# Editing a minibinder against bacterial RQC P-site tRNA stabilizing factor

Target sequence: MRLDKFLKISRIIKRRTVAKEFAESERAFINGRLAKPSSEVKKGDIITLKMGDKELTFEVLDVRENVKANEAKNLYRIIE

Starting minibinder: GLLSLDTPRAFATLRAYLRFMDRLAAEVRAVVASGRSSEGEKRRARAYWDRSFRAFIHWLQNGPEGLKDDAEAAEDQ

In silico complex, binder last:
């Protein structure tokens, strides 16, 4: 699944266009490597969103479509 | 300076918000690195940066009212 789509489906970023733009801004990393909006996201991946010296890191627990809002948090686990 | 302002909720675009956050991060970094800053000033700058980052994450998750997704079908091809 594309990174920008995963960020939206998981509700980490509400809007798909914002998710794409954020990933284009060189602030998203998958398994420590700089990612693009089109980068593949798989179960077990570690995703880091960076802003200056701040970051949000999470593990991908599941990658599926048609996720209800109340189930979106089941797709990932925050790390620290 | 930017350190005395609340993080605006009026940003309409991610690009505008990111420019603001980049400027704020640079200002905080300068205060923290300066030998002329008191420990209190450094502590306040770091706390403000923490709050600003949390507000930014909240904005990503909730978005301001009135933002619309662009046509996304072509993005999934």
């Amino acid at each position: 699944m594309r990174l920008d789509k995963f960020l939206k489906i998981s509700r980490i970023i509400k809007r798909r266009t914002v998710a794409k733009e954020f990933a284009e801004s060189e602030r998203a990393f998958i398994n420590g490597r700089l990612a693009k909006p089109s980068s593949e996201v798989k179960k077990g991946d570690i995703i880091t969103l960076k802003m200056g010296d701040k970051e949000l890191t999470f593990e991908v627990l599941d990658v599926r479509e048609n996720v209800k809002a109340n189930e979106a948090k089941n797709l990932y686990r925050i790390i620290e | 300076g930017l350190l005395s302002l609340d993080t605006p909720r009026a940003f309409a675009t991610l690009r505008a918000y990111l420019r603001f956050m980049d400027r704020l991060a640079a200002e905080v970094r300068a205060v923290v690195a300066s030998g002329r800053s008191s420990e209190g000033e450094k502590r306040r700058a770091r706390a403000y940066w923490d709050r600003s980052f949390r507000a930014f994450i909240h904005w990503l998750q909730n978005g301001p009212e009135g933002l619309k997704d662009d046509a996304e079908a072509a993005e999934d091809q």

Every structure and every effect on binding described here is a computational prediction, not a measurement.

## 1. L60M

Binder L60, in helix 2, rests against target I13 and forms a backbone-to-backbone hydrogen bond with target K14. With methionine in its place, the candidate ranks far worse than the starting design, which remains the baseline.

M60 keeps both interactions and reaches target F22, but the binder shifts on the target. A longer, unbranched side chain may seat less well here than leucine.

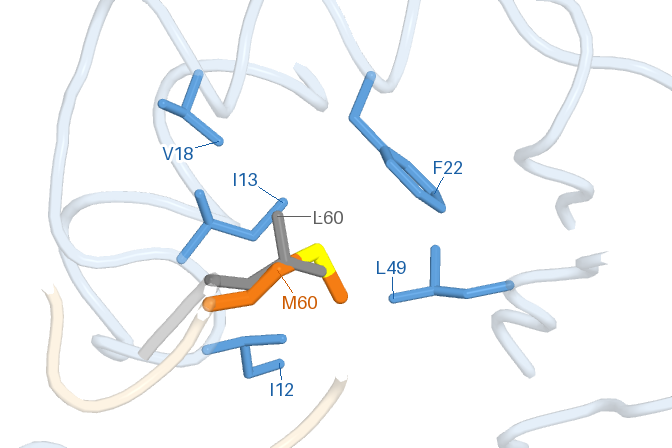
L60M beside target I12, I13, V18, F22 and L49, with the old side chain gray, the new one orange and target residues blue. Here and below, any dashes link polar atoms that lie close in one sampled model; the text goes by what most predictions agree on, which may be fewer bonds.

## 2. L18F and D50T

In helix 1, binder L18 lies against target R27 and M51. In helix 2, binder D50 forms a salt bridge with target K54. Together the edits rank worse and are dropped.

F18 adds contacts with target E21 and F22, while the neutral T50 loses its hold on the target. The lost charge pair could be responsible, as could the bulkier ring.

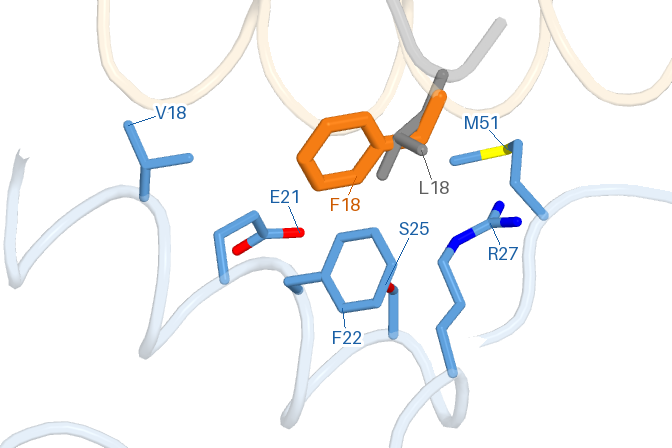
L18F among target V18, E21, F22, S25, R27 and M51.

## 3. G63W

Binder G63 sits in the loop after helix 2 and only grazes target K14. The tryptophan candidate ranks far worse than the baseline.

The binder can no longer be placed reliably on the target, so there are no new contacts to interpret. A large, rigid ring may be hard to accommodate in this loop.

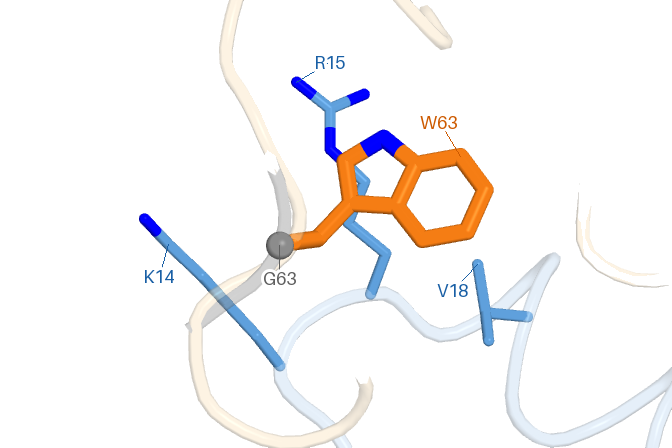
G63W near target K14, R15 and V18.

## 4. Q61Y and E75Y

Binder Q61, in helix 2, touches target I12, and binder E75, in helix 3, lies at the fringe of target R2 and R16. Putting tyrosine at both positions gives a far worse rank.

The modelled binding arrangement becomes uncertain. Added bulk near target I12 or lost negative charge near the arginines might matter, but the two cannot be separated.

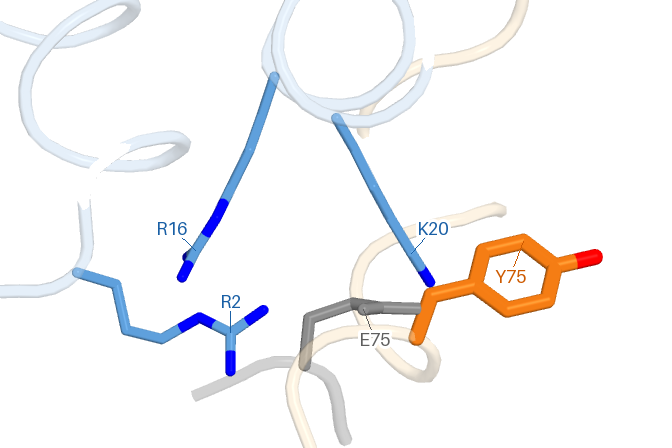
E75Y near target R2, R16 and K20.

## 5. R15I

Binder R15, in helix 1, makes a salt bridge with target E21. Isoleucine ranks worse, so the arginine stays.

I15 makes no lasting contact with the target. Elsewhere, binder W49 settles against target D53, and binder Q61 leaves target I12. The short, branched side chain probably cannot reach target E21 and offers nothing in place of the lost interaction.

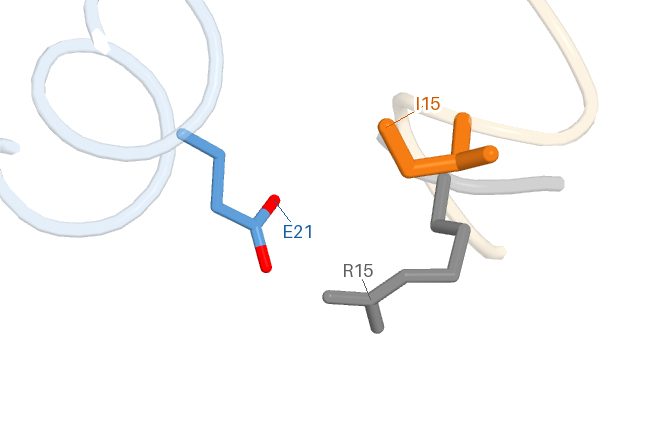
Binder edit R15I opposite target E21.

## 6. L60V and K68E

Binder L60 adjoins target I13 and bonds to the backbone of target K14. Binder K68, in helix 3, just brushes target R15 and T17. This candidate ranks far worse.

No dependable model of the complex emerges. Valine is shorter than leucine and less suited to a helix, which may unsettle this site, although the charge reversal at binder position 68 could also contribute.

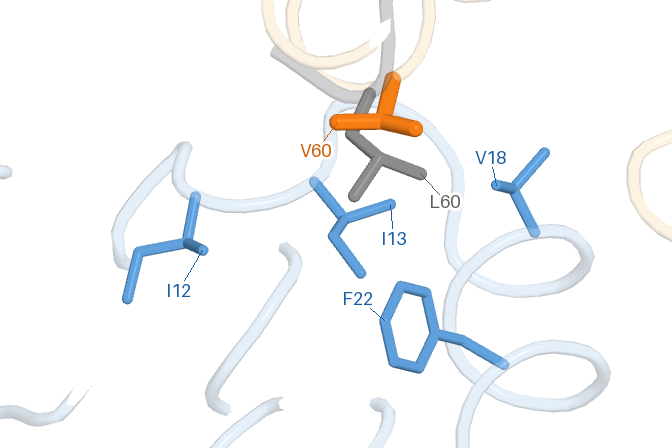
L60V beside target I12, I13, V18 and F22.

## 7. F11L

Binder F11, in helix 1, has no persistent contact with the target. Leucine ranks better, and the candidate becomes the baseline.

L11 lies against target T17 and E21. More contacts appear elsewhere: binder T7 with target T17, binder W59 with target V18, and binder W49 with target D53. The smaller hydrophobic side chain may let the binder settle closer to the target's helix.

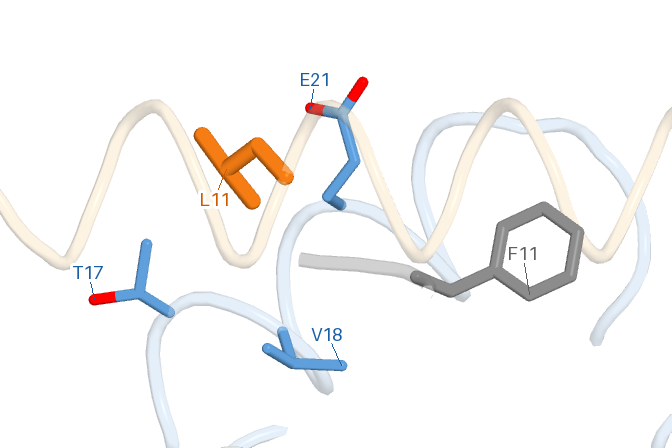
F11L near target T17, V18 and E21, with the old binder superimposed on the new pose.

## 8. F53H

In helix 2, binder F53 covers target M51, K54 and E55. With histidine the design ranks better, and this edit is carried forward alongside F11L.

H53 retains target M51 and K54 but lets go of E55, and binder A25 loses touch with target G52. A smaller, polar ring might suit this partly charged strand, though the contacts alone do not explain the gain.

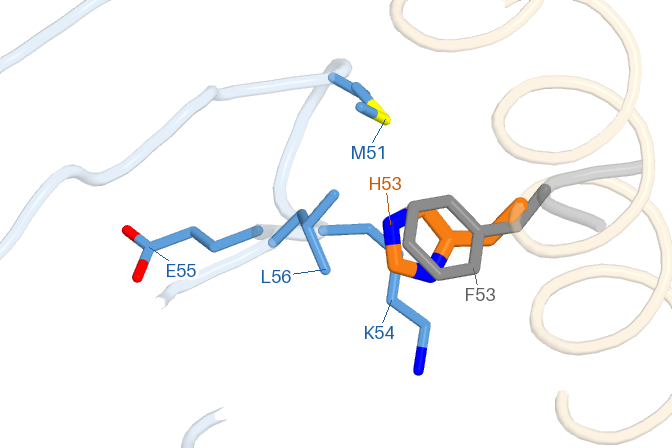
F53H against target M51, K54, E55 and L56.

## 9. L60M

In the current baseline, binder L60 touches both I13 and F22 of the target and still bonds to its K14 backbone. On this background, methionine ranks far worse.

M60 preserves all of this and extends to target M51. Methionine has now twice added a contact and lowered the rank, which suggests that leucine's shape matters more here than extra reach.

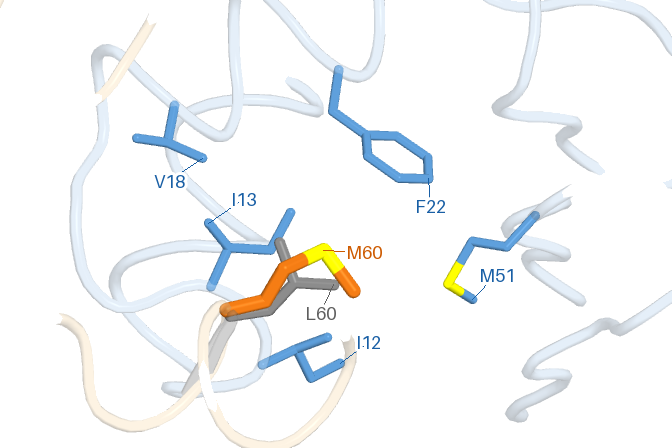
L60M among target I12, I13, V18, F22 and M51.

## 10. G63Y and G66W

Both binder glycines lie in the loop between helices 2 and 3. G63 skims target K14, while G66 makes no regular target contact. The double edit ranks far worse.

Y63 leans on target K14 and R15, but W66 finds no partner. In helix 1, binder L18 loses target F22 and binder M21 loses target M51. The rings may distort the loop and disturb these hydrophobic contacts, with neither edit clearly to blame.

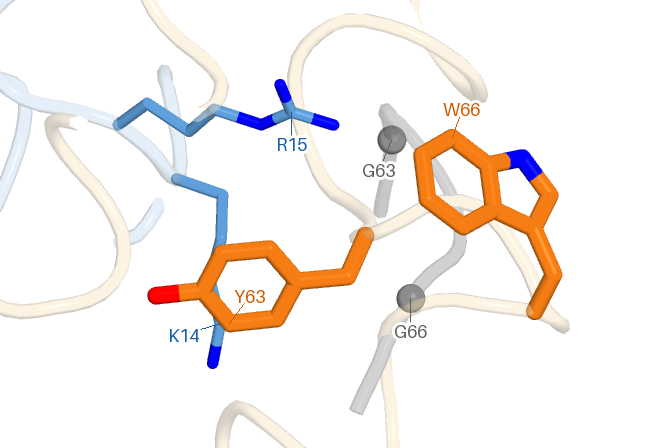
G63Y and G66W with target K14 and R15.

## 11. W49E and F56M

Both positions are in helix 2. Binder W49 lies over target D53 and K54, and binder F56 meets target F22 and M51. The pair ranks better, and both edits join the baseline.

E49 stays against target K54 but brings its negative charge close to target D53. M56 keeps only target M51. Binder H53 now touches target E55 and hydrogen-bonds to its backbone, and binder A25 regains target G52, while binder L18 loses target F22. Less aromatic bulk may let helix 2 sit closer to the target's strands, but neither edit can be credited alone.

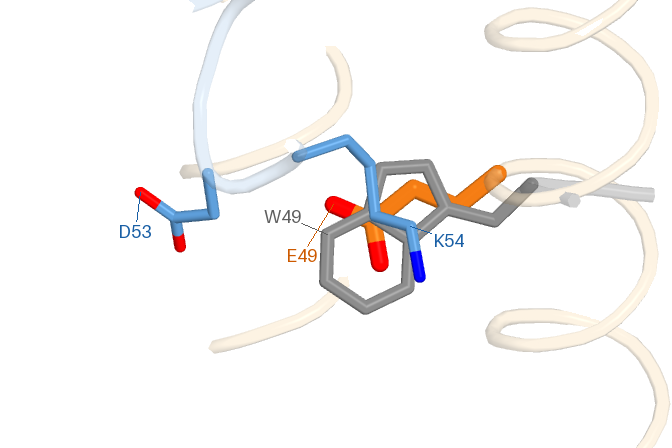
W49E beside target D53 and K54.

## 12. A25Y

Binder A25, in helix 1, nestles against the target's G52–D53 loop. Tyrosine ranks worse and is not kept.

Y25 touches target D53 but not G52, and the salt bridge from binder R29 to target D53 disappears. Binder T7 gains a hydrogen bond to target R15, and binder L18 regains target F22, evidently without compensating. The ring probably crowds a loop that alanine can approach closely.

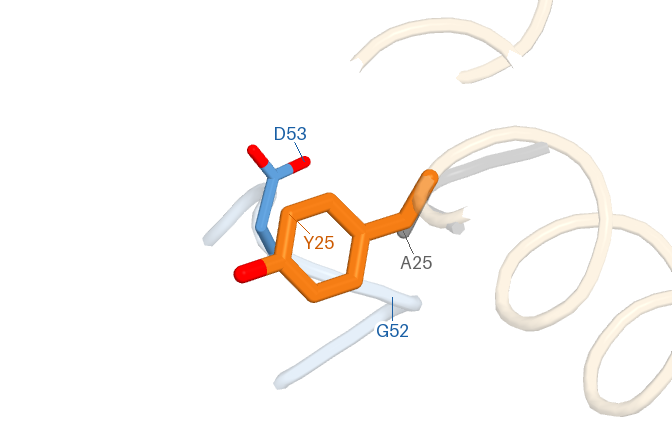
A25Y next to target G52 and D53.

## 13. H53F and G63L

Binder H53 contacts target M51, K54 and E55, with a hydrogen bond to the E55 backbone. Binder G63 is at the edge of target K14. The candidate ranks about level with the baseline, which stands.

F53 gives up the hydrogen bond and reaches target L56. L63 meets target K14, R15 and V18, while binder P64 gains a backbone hydrogen bond to target R15 and binder E65 touches target K14. The loop thus appears able to hold a leucine, though the added contacts bring no net benefit.

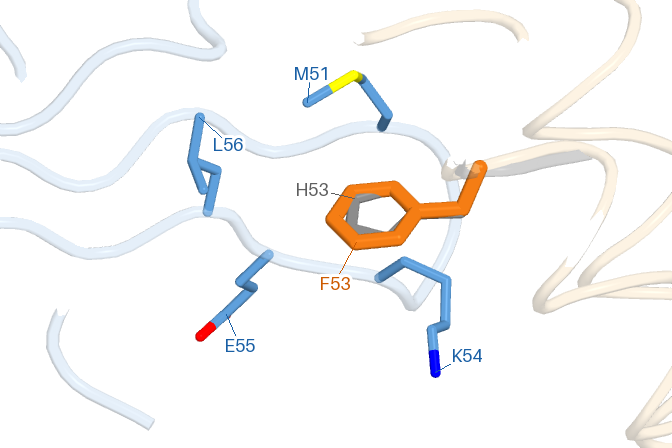
H53F against target M51, K54, E55 and L56.

## 14. D6E

Binder D6, in helix 1, comes only marginally into contact with target R15. Lengthening it to glutamate leaves the rank essentially unchanged, and the edit is set aside.

E6 does reach far enough to form a salt bridge with target R15. Such a pair at the rim of an interface may gain little over the same charges interacting with water.

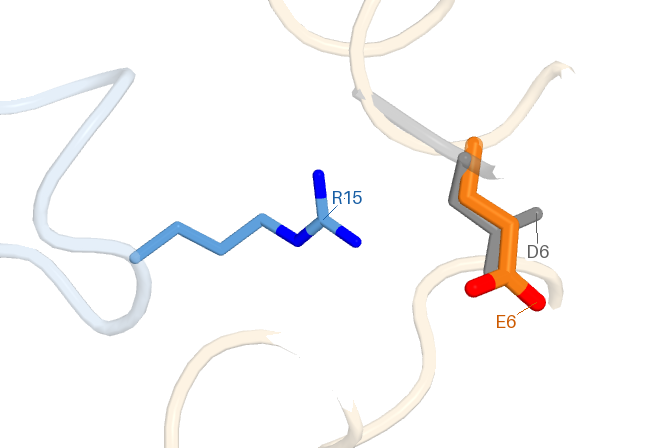
D6E facing target R15.

## 15. L14Q and A25D

In helix 1, binder L14 sits against target V18, E21 and F22, and binder A25 against target G52 and D53. The combination ranks far worse.

The binder's position on the target becomes unreliable. Glutamine puts a polar group on a largely hydrophobic patch, and aspartate puts a negative charge beside target D53. Either could account for the drop.

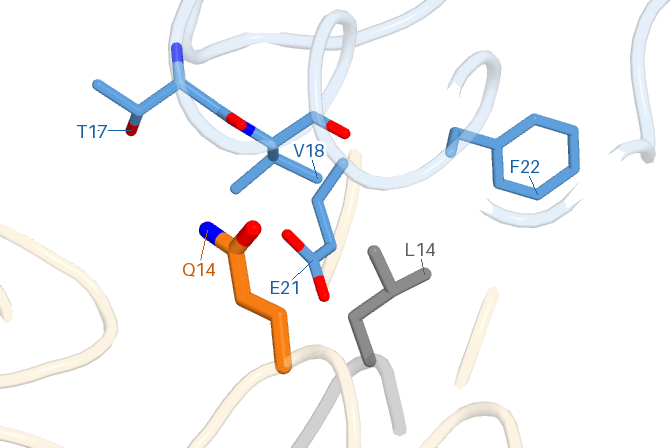
L14Q among target T17, V18, E21 and F22.

## 16. I57V

Binder I57, in helix 2, touches target M51 and L56. Valine ranks much the same, so the baseline keeps isoleucine.

V57 holds target M51 but no longer reaches L56. In helix 3, binder D69 meets target R15, and binder E72 forms a salt bridge with target K8. The L56 contact may be minor, or these gains may offset its loss.

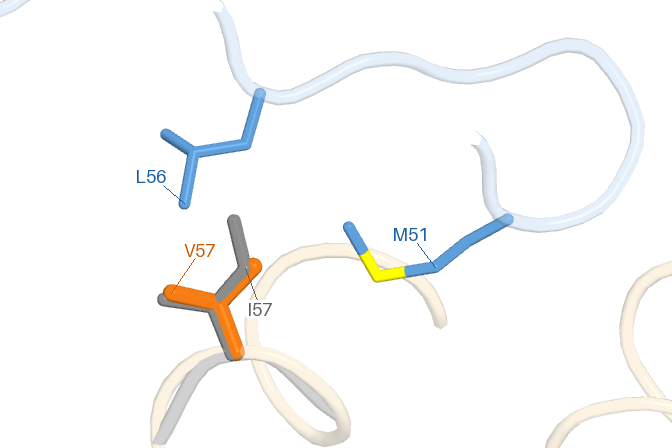
I57V beside target M51 and L56.

## 17. R15F

Binder R15 is still paired with target E21 through a salt bridge. Phenylalanine ranks neither clearly better nor worse, and is not adopted.

F15 lays its ring against target E21, so the charge pair seems replaceable. Isoleucine lost contact altogether and ranked worse on an earlier baseline, suggesting that reaching target E21 matters more than carrying a positive charge.

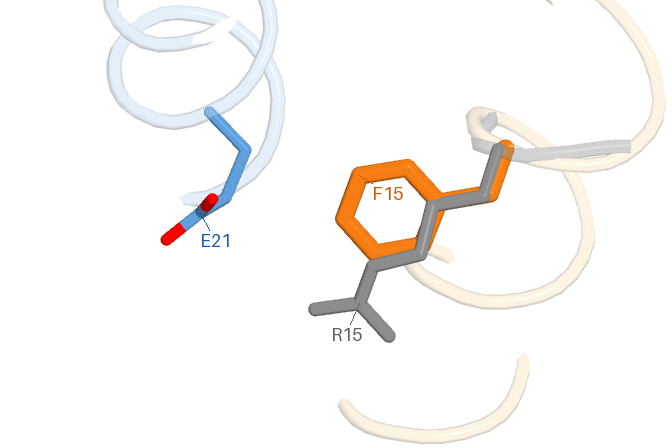
Binder edit R15F opposite target E21.

## 18. H53F

Binder H53 lies along target M51, K54 and E55 and hydrogen-bonds to the E55 backbone. Restoring phenylalanine on its own makes no appreciable difference to the rank, and histidine stays.

F53 trades the hydrogen bond for contact with target L56, which binder I57 loses. Histidine's earlier advantage may therefore depend on its neighbors, since binder positions 49 and 56 have changed in the meantime. This result also implies that G63L was roughly neutral in candidate 13.

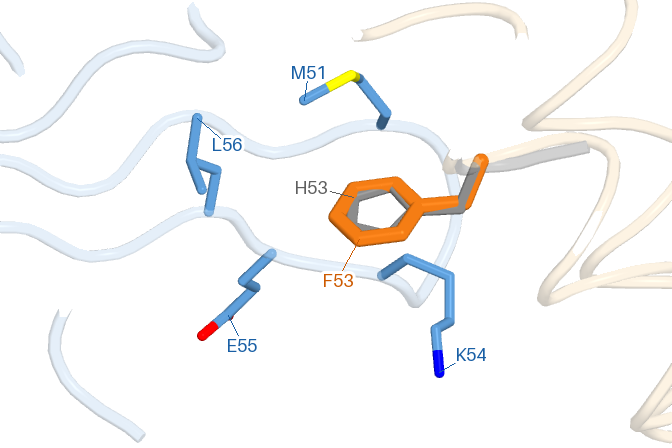
H53F alongside target M51, K54, E55 and L56.

## The final design

The best design is candidate 11, which carries F11L, F53H, W49E and F56M. It ranks far better than the starting design, and its interface is predicted with confidence.

Final sequence: GLLSLDTPRALATLRAYLRFMDRLAAEVRAVVASGRSSEGEKRRARAYEDRSHRAMIHWLQNGPEGLKDDAEAAEDQ

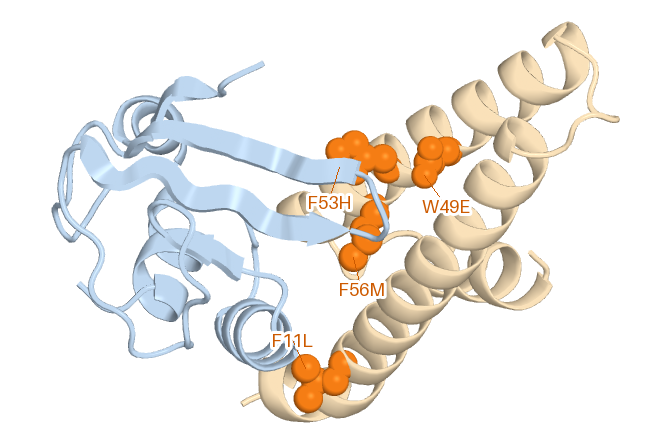
The whole final complex, with the target pale blue, the binder pale orange and the side chains that differ from the start as orange spheres.

## What this target wants

The predictions favor moderately sized hydrophobic side chains against the target's I13, V18, F22 and M51. Binder L14, M21, M56, I57 and L60 cover this surface, with W59 also on target V18. Leucine is preferred to phenylalanine at binder position 11 and strongly preferred to methionine at 60, where the backbone pairs with target K14. Valine is tolerated at 57.

Around that core, the modelled salt bridges join binder R15 to target E21, binder D22 to target R27, and binder R29 and D50 to target D53 and K54, respectively. Binder position 15 seems to need a side chain that reaches its partner, whether arginine or phenylalanine. Position 53 accepts histidine or phenylalanine on the final background, and position 25 favors small alanine over tyrosine. Glutamate at 49 and methionine at 56 are supported only as a pair.

The predictions argue against large aromatic rings at binder position 63 and, less directly, against polar or acidic replacements at 14 and 25, which were tested only together. Every edit that is kept replaces a large aromatic residue with something smaller, while extra contacts alone often fail to improve predicted binding.